Target, the regulatory protein RecX from Serratia proteamaculans: MNDLLSRAMRLLSQRDHSEAELRRKLAAQPFMAKARFGTKTPSSSAPLPEEPVDPAVIEQVIAYCYQHNWLDDQRFARSYIGSRSRKGYGAQRIRSELMQKGVDKELTQAALADCEIDWCEQAKQVAQRKFGDQLPTDWKEKAKVQRYLLYRGFFQEEIQSIYRDFAQ

Starting design, a 65-residue minibinder: MSERERQEREDIELEAILFRIMDELFQLEEELDENGALDEEAARALSDMRNFVSRILRRLEERSQ

This is the structural model for those sequences.
Amino acid sequence: MNDLLSRAMRLLSQRDHSEAELRRKLAAQPFMAKARFGTKTPSSSAPLPEEPVDPAVIEQVIAYCYQHNWLDDQRFARSYIGSRSRKGYGAQRIRSELMQKGVDKELTQAALADCEIDWCEQAKQVAQRKFGDQLPTDWKEKAKVQRYLLYRGFFQEEIQSIYRDFAQ
Amino acid sequence: MSERERQEREDIELEAILFRIMDELFQLEEELDENGALDEEAARALSDMRNFVSRILRRLEERSQ
């Protein structure tokens, strides 16, 4: 209990987590995360624990974290959206990442709707940072911009909006 | 678990894989460029791979509508 709780507190002190993300990290043995450098020598008499983590202890730690407001998926989603958008990621990618971290679909959709980010303007700014303030008009170069913005996770409509600009 | 929920989970997992592949393709291009190994043929091959992944991502987007 105390060792697992101490690990949870260390993880949460570094950044916020979703419940599912924290559960996954607590279920993973620290040996697996760090053993790449220390495995396979008999002289390294396994300084890391080999015992599987008891699921019931995980549940107790999670409940403790909720009692102290250290877990809140809505708060996590809002913070994650802010952080990832500032790094130039689009809503499609952020939605996929939140869902993979176990934030449920309705909460993810609500958080993205509430974030007040203009994703079309974000797509334009991200493209300008990568390709220059004057976005290309040539079809080959426009295709490069589109592929980059799809990689960043912008929707096609948002990408196309960066060219429906001032000359229309 | 309903078929709808199973399909949604599979699509989330596929999206995550496709985004990771895109990450690696862009990182590979950067490393090839830094090493002076990004010739025209390599750049075109990387572009073709990104195009393919992008088409799949777009189809998943349309399906989730």
């Amino acid at each position: 209990m105390n060792d697992l709780l101490s690990r949870a507190m260390r993880l949460l002190s570094q950044r916020d987590h979703s419940e599912a993300e924290l559960r996954r990290k607590l279920a993973a043995q620290p040996f697996m995360a760090k053993a790449r450098f220390g495995t396979k020598t008999p002289s390294s008499s396994a300084p890391l624990p080999e015992e599987p983590v008891d699921p019931a202890v995980i549940e107790q730690v999670i409940a403790y974290c909720y009692q102290h407001n250290w877990l809140d998926d809505q708060r996590f989603a809002r913070s994650y959206i802010g952080s990832r958008s500032r790094k130039g990621y689009g809503a499609q990618r952020i939605r996929s990442e939140l869902m993979q971290k176990g934030v449920d679909k309705e909460l993810t959709q609500a958080a993205l709707a509430d974030c007040e980010i203009d994703w079309c303007e974000q797509a334009k700014q991200v493209a300008q940072r990568k390709f220059g303030d004057q976005l290309p008009t040539d079809w080959k170069e426009k295709a490069k911009v589109q592929r980059y913005l799809l990689y960043r996770g912008f929707f096609q409509e948002e990408i196309q909006s960066i060219y429906r600009d001032f000359a229309q | 678990m309903s078929e709808r929920e199973r399909q949604e989970r599979e699509d989330i997992e596929l999206e995550a894989i496709l985004f990771r592949i895109m990450d690696e393709l862009f990182q590979l291009e950067e490393e090839l460029d830094e090493n002076g190994a990004l010739d025209e043929e390599a750049a075109r091959a990387l572009s073709d791979m990104r195009n393919f992944v992008s088409r799949i991502l777009r189809r998943l987007e349309e399906r989730s509508q």

The site was mostly helical and rich in basic side chains. On binder helix 1, I12 lay against target M99 and Q100, F19 against R93, S96 and G153, and F26 against Y148 and Y151. Binder E8, E15 and D23 formed salt bridges with target K105, R95 and R93, respectively. On helix 2, S47, R50 and N51 gathered around target R147.

All structures and binding effects here were computed rather than measured, and experiments might disagree.

## Design 1

Change: F19W+S47T. Predicted effect on the binder's hold on the target: far tighter. The larger W19 kept the packing against target R93 and G153, reached Q92 and hydrogen-bonded to S96, which a phenyl ring cannot do. T47 kept the hydrogen bond to target R147 and added packing there.

The binder also shifted, gaining salt bridges from E29 to target R147 and from E30 to K130, while losing the one from E8 to K105. Neither change could be credited alone. This became the current lead.

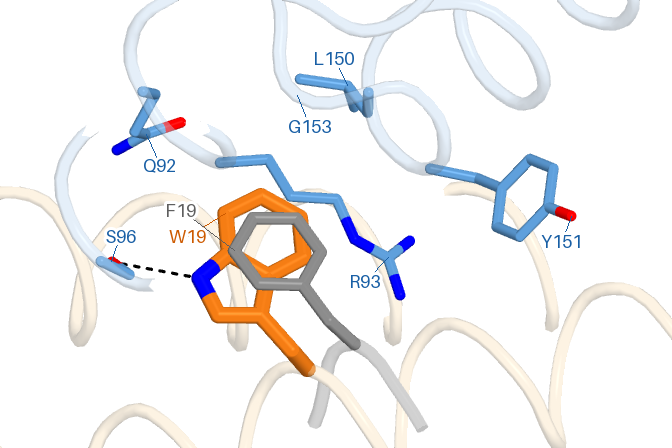
F19W beside target Q92, R93, S96 and G153, with the old side chain gray, the new one orange and target residues blue. Only one of the repeated predictions is pictured each time, with dashes for its possible hydrogen bonds; a bond that most other predictions lack is treated as absent in the text.

## Design 2

Applied to the current lead, F26M was predicted to be slightly beneficial for binding. Methionine rested against target Y148 and Y151 as phenylalanine had. Its flexibility may have let the helix settle differently, since binder L25 and E29 gained contacts with Y151, although M22 lost target L150. The change was carried forward.

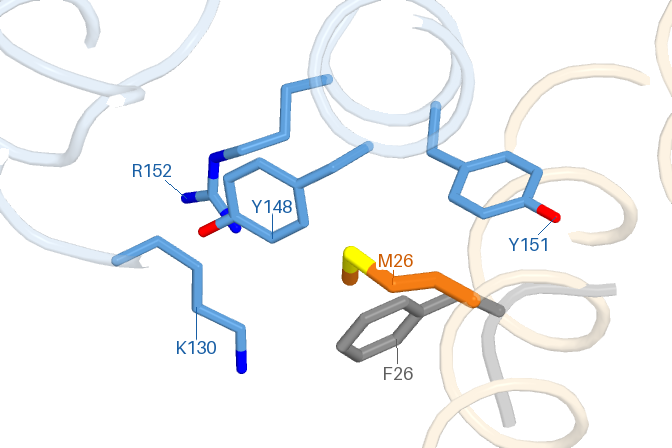
F26M beside target Y148 and Y151.

## Design 3

The modelled interaction between the target and the Q27E+A43S+N51L variant benefited slightly. Position 27 made no lasting contact before or after. A43 had only grazed target R147, whereas S43 hydrogen-bonded to it through both backbone and side chain. N51 by now had no stable partner, and L51 brought a hydrophobic side chain against target L150 and Q156. Either helix 2 change could have explained the gain. All three entered the current lead.

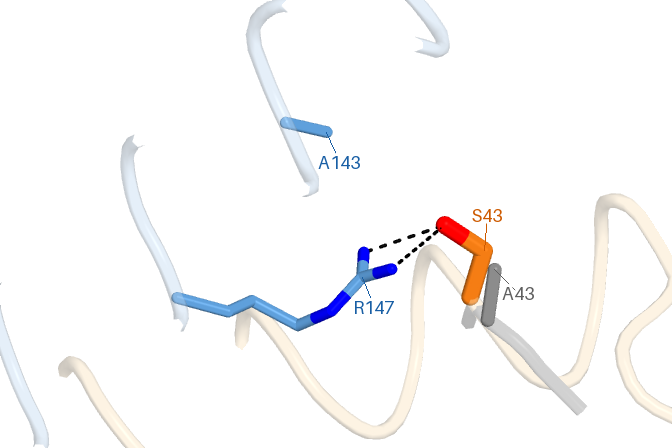
A43S beside target A143 and R147.

## Design 4

In this model, M26V+S43F+S54N appeared to leave the binder far worse at binding. The shorter V26 kept target Y151 but lost Y148. F43 spread across target K140, A143, K144 and R147 while giving up serine's hydrogen bonds, and binder E29 and T47 stopped packing against R147. N54 met target L150 and still bonded to Q92, though the backbone bond there was gone. Crowding around R147 was a plausible cause, but no change was isolated. The current lead stayed.

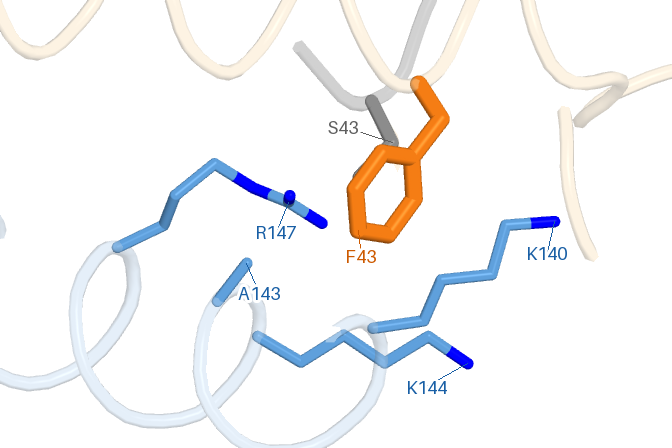
S43F beside target K140, A143, K144 and R147.

## Design 5

Change: L57H. Expected effect on the binder's hold: looser. Both side chains lay against target Q92 from helix 2, and elsewhere binder E15 lost a hydrogen bond to target S96. A polar ring may have fitted less comfortably than leucine, but the local contacts did not explain the loss. L57 was kept.

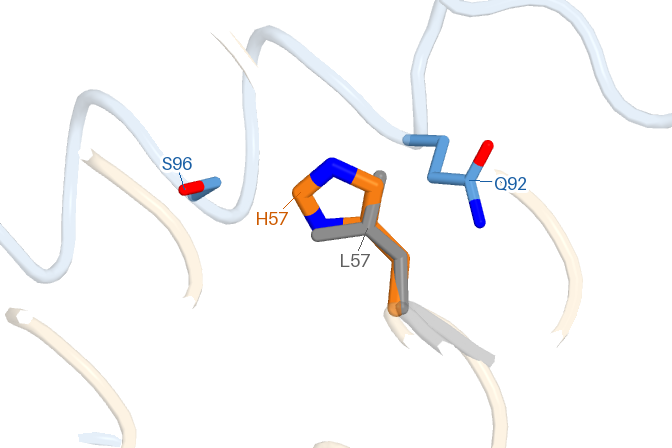
L57H beside target Q92 and S96.

## Design 6

Applied together, W19D+E29A+E40M were predicted to be strongly detrimental to binding. The binder could no longer be placed reliably, so only the old contacts were informative. W19 had filled the space among target Q92, R93, S96 and G153, E29 had paired with R147, and E40 had touched W139. Removing both a large ring and a salt bridge probably cost too much. None of the changes was kept.

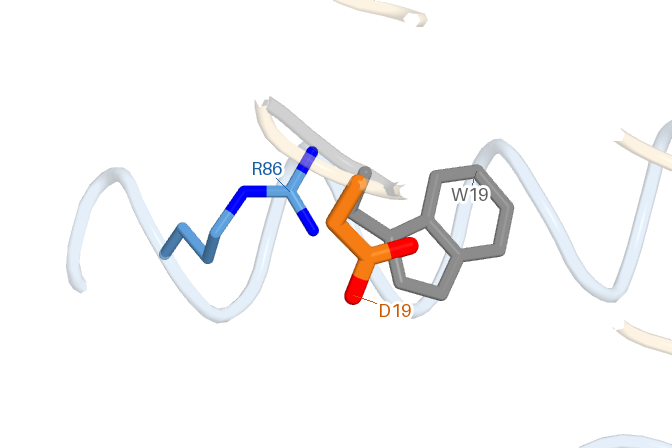
W19D near target R86, with the old binder laid onto the new pose.

## Design 7

The computed interaction between the target and the S43A variant was essentially unaffected. Alanine lost the side-chain hydrogen bond to target R147 but kept the backbone one, and binder E40 gained a salt bridge with target K140. The hydroxyl therefore seemed dispensable, which pointed toward N51L as the likelier source of the gain in design 3. The current lead retained S43.

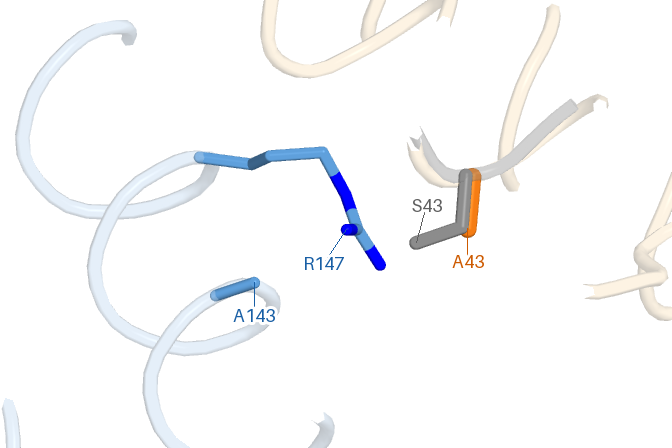
S43A beside target A143 and R147.

## Design 8

In this model, L51N+E61Y left the binder worse at binding. N51 gave up leucine's contacts with target L150 and Q156 and found no lasting replacement. Y61, near the end of helix 2, lay against target R95 and F155 but could not supply glutamate's salt bridge to R95. Either the lost packing or the lost charge pair could have been responsible. The current lead was unchanged.

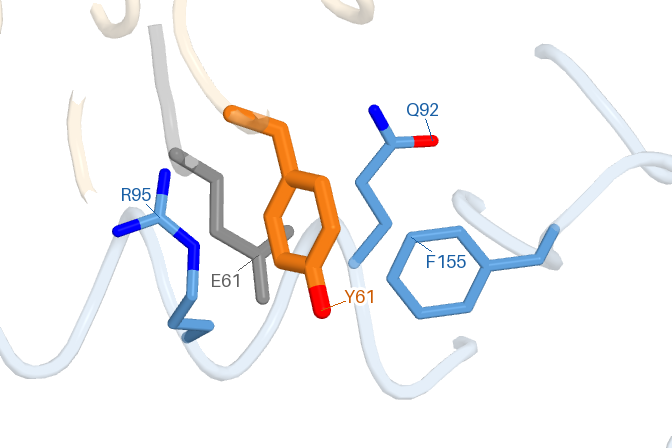
E61Y beside target Q92, R95 and F155.

## Design 9

Change: M26F+E61Y. Predicted effect on the binder's hold: neither clearly tighter nor looser. F26 covered the same target tyrosines as M26, and Y61 again traded the R95 salt bridge for contact with F155. Since phenylalanine and methionine had differed only slightly before, E61Y looked roughly neutral, making L51N the more probable cause of the loss in design 8. Neither change was adopted.

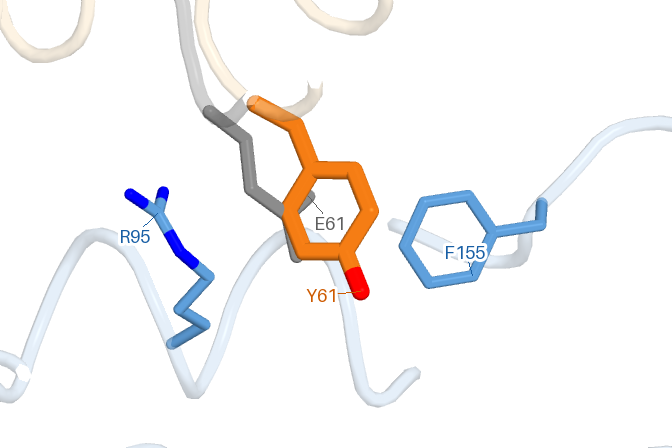
E61Y beside target R95 and F155.

## Design 10

Applied to the current lead, M26R was predicted to be about neutral for binding. Arginine kept the packing against target Y148 and Y151, presumably helped by its long aliphatic stem, while bringing a positive charge near target K130. With phenylalanine, methionine and arginine all tolerated, reach seemed to matter more here than aromatic character. M26 stayed.

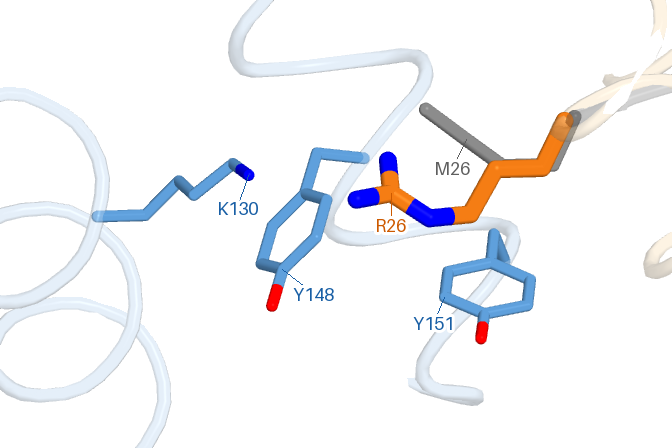
M26R beside target K130, Y148 and Y151.

## Design 11

The predicted interaction between the target and the I12H+W19Q+D23Y variant suffered greatly. No dependable arrangement of the complex emerged. The changes replaced the hydrophobic side chain against target M99 and Q100, the ring beside S96 and the acid paired with R93. Much of the binding face of helix 1 had been altered at once, so the loss could not be apportioned. The current lead stood.

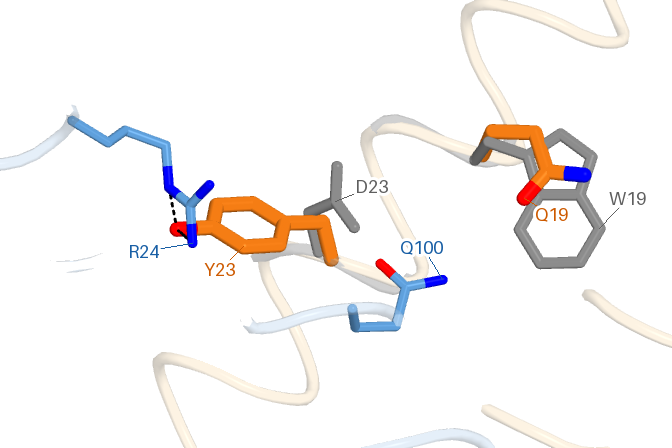
W19Q+D23Y with target R24 and Q100, the old binder laid onto the new pose.

## Design 12

In this model, W19I appeared to make the binder worse at binding. Isoleucine still touched target R93 and S96, but lost Q92, G153 and the hydrogen bond to S96. This single change suggested that hydrophobicity alone was insufficient, and that the site suited the breadth and hydrogen-bond donor of an indole. W19 was retained.

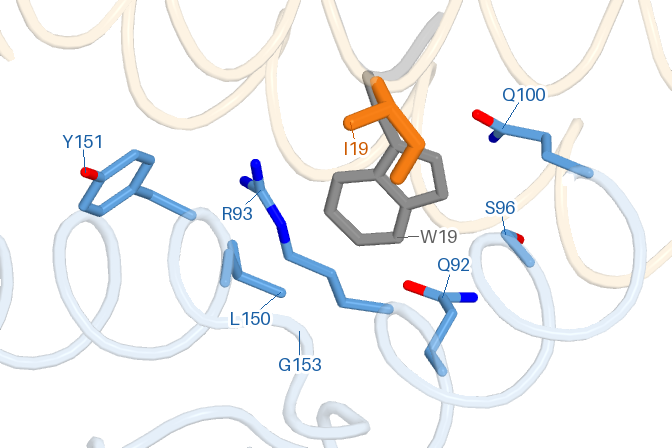
W19I beside target Q92, R93, S96 and G153.

## Design 13

Change: M22V+D23F. Computed effect on the binder's hold: far looser. The binder's placement became too uncertain to read new contacts. Previously M22 had reached target L150 and D23 had paired with R93. Valine is shorter and less suited to a helix, and phenylalanine cannot form a salt bridge, so either might have contributed. Both were dropped.

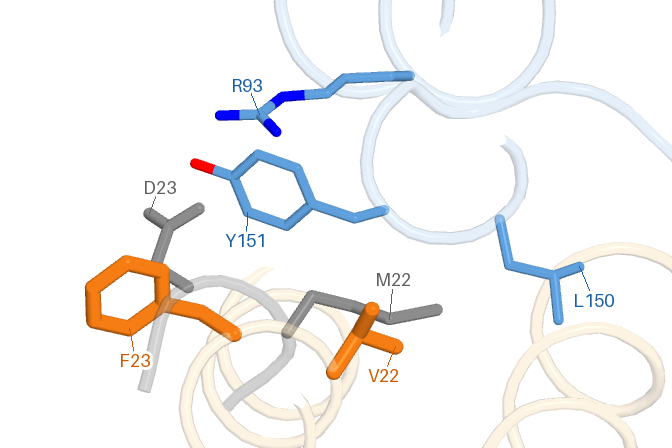
M22V+D23F with target R93, L150 and Y151.

## Design 14

Applied to the current lead, E29H+T47S was predicted to be highly detrimental to binding. Both positions faced target R147, from different helices. H29 kept packing there but offered a hydrogen bond in place of the salt bridge, while S47 only brushed the arginine that T47 had held. Binder S43 and R50 also lost their hydrogen bonds to R147, suggesting that the surrounding network had loosened. Neither change was carried forward.

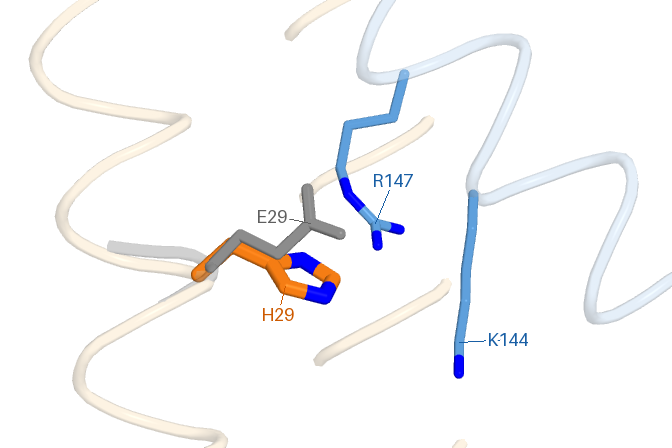
E29H beside target K144 and R147.

## Design 15

The modelled interaction between the target and the R50M variant benefited. Binder R50 had hydrogen-bonded to the backbone of target R147, at the price of holding like charges close together. M50 lost that bond, kept the packing against R147 and L150, and added Y151. Relief of repulsion and wider nonpolar contact probably outweighed the lost bond. This became the current lead.

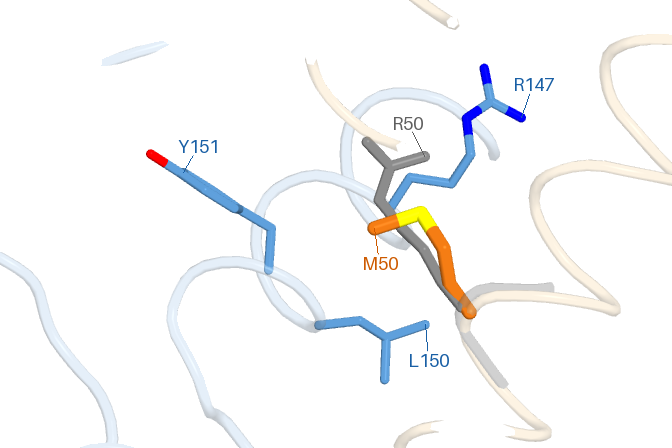
R50M beside target R147, L150 and Y151.

## What the predictions favored

The best design overall carried F19W+F26M+Q27E+A43S+S47T+R50M+N51L. It was predicted to bind far better than the start, with a confidently modelled interface.

Its sequence: MSERERQEREDIELEAILWRIMDELMELEEELDENGALDEEASRALTDMMLFVSRILRRLEERSQ

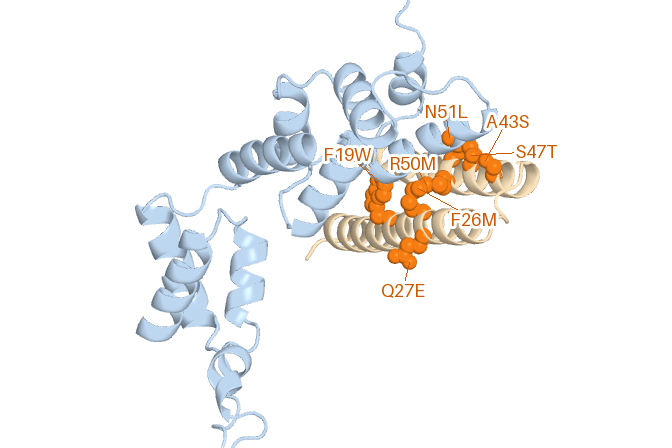
The whole final complex, with the target pale blue, the binder pale orange and side chains that differ from the start as orange spheres.

On binder helix 1, the predictions favored tryptophan at 19, broad enough to span target Q92, R93 and G153 while bonding to S96. Position 26 accepted varied side chains long enough to reach both Y148 and Y151. The best design also kept hydrophobic I12 and M22, and acids at 15, 23 and 29 facing target R95, R93 and R147, although none of these was tested alone.

On helix 2, they favored methionine over arginine at 50, leucine over histidine at 57 and, less directly, leucine at 51 against target L150 and Q156. Target R147 seemed best served by binder E29, T47 and a small residue at 43, either serine or alanine. Position 61 appeared more tolerant.

The predictions argued against shrinking W19 or placing a positive charge at 50 beside target R147. On the less certain evidence of combined changes, they also disfavored bulk at 43, short branched residues at 22 and 26, and removing the acids at 23 and 29.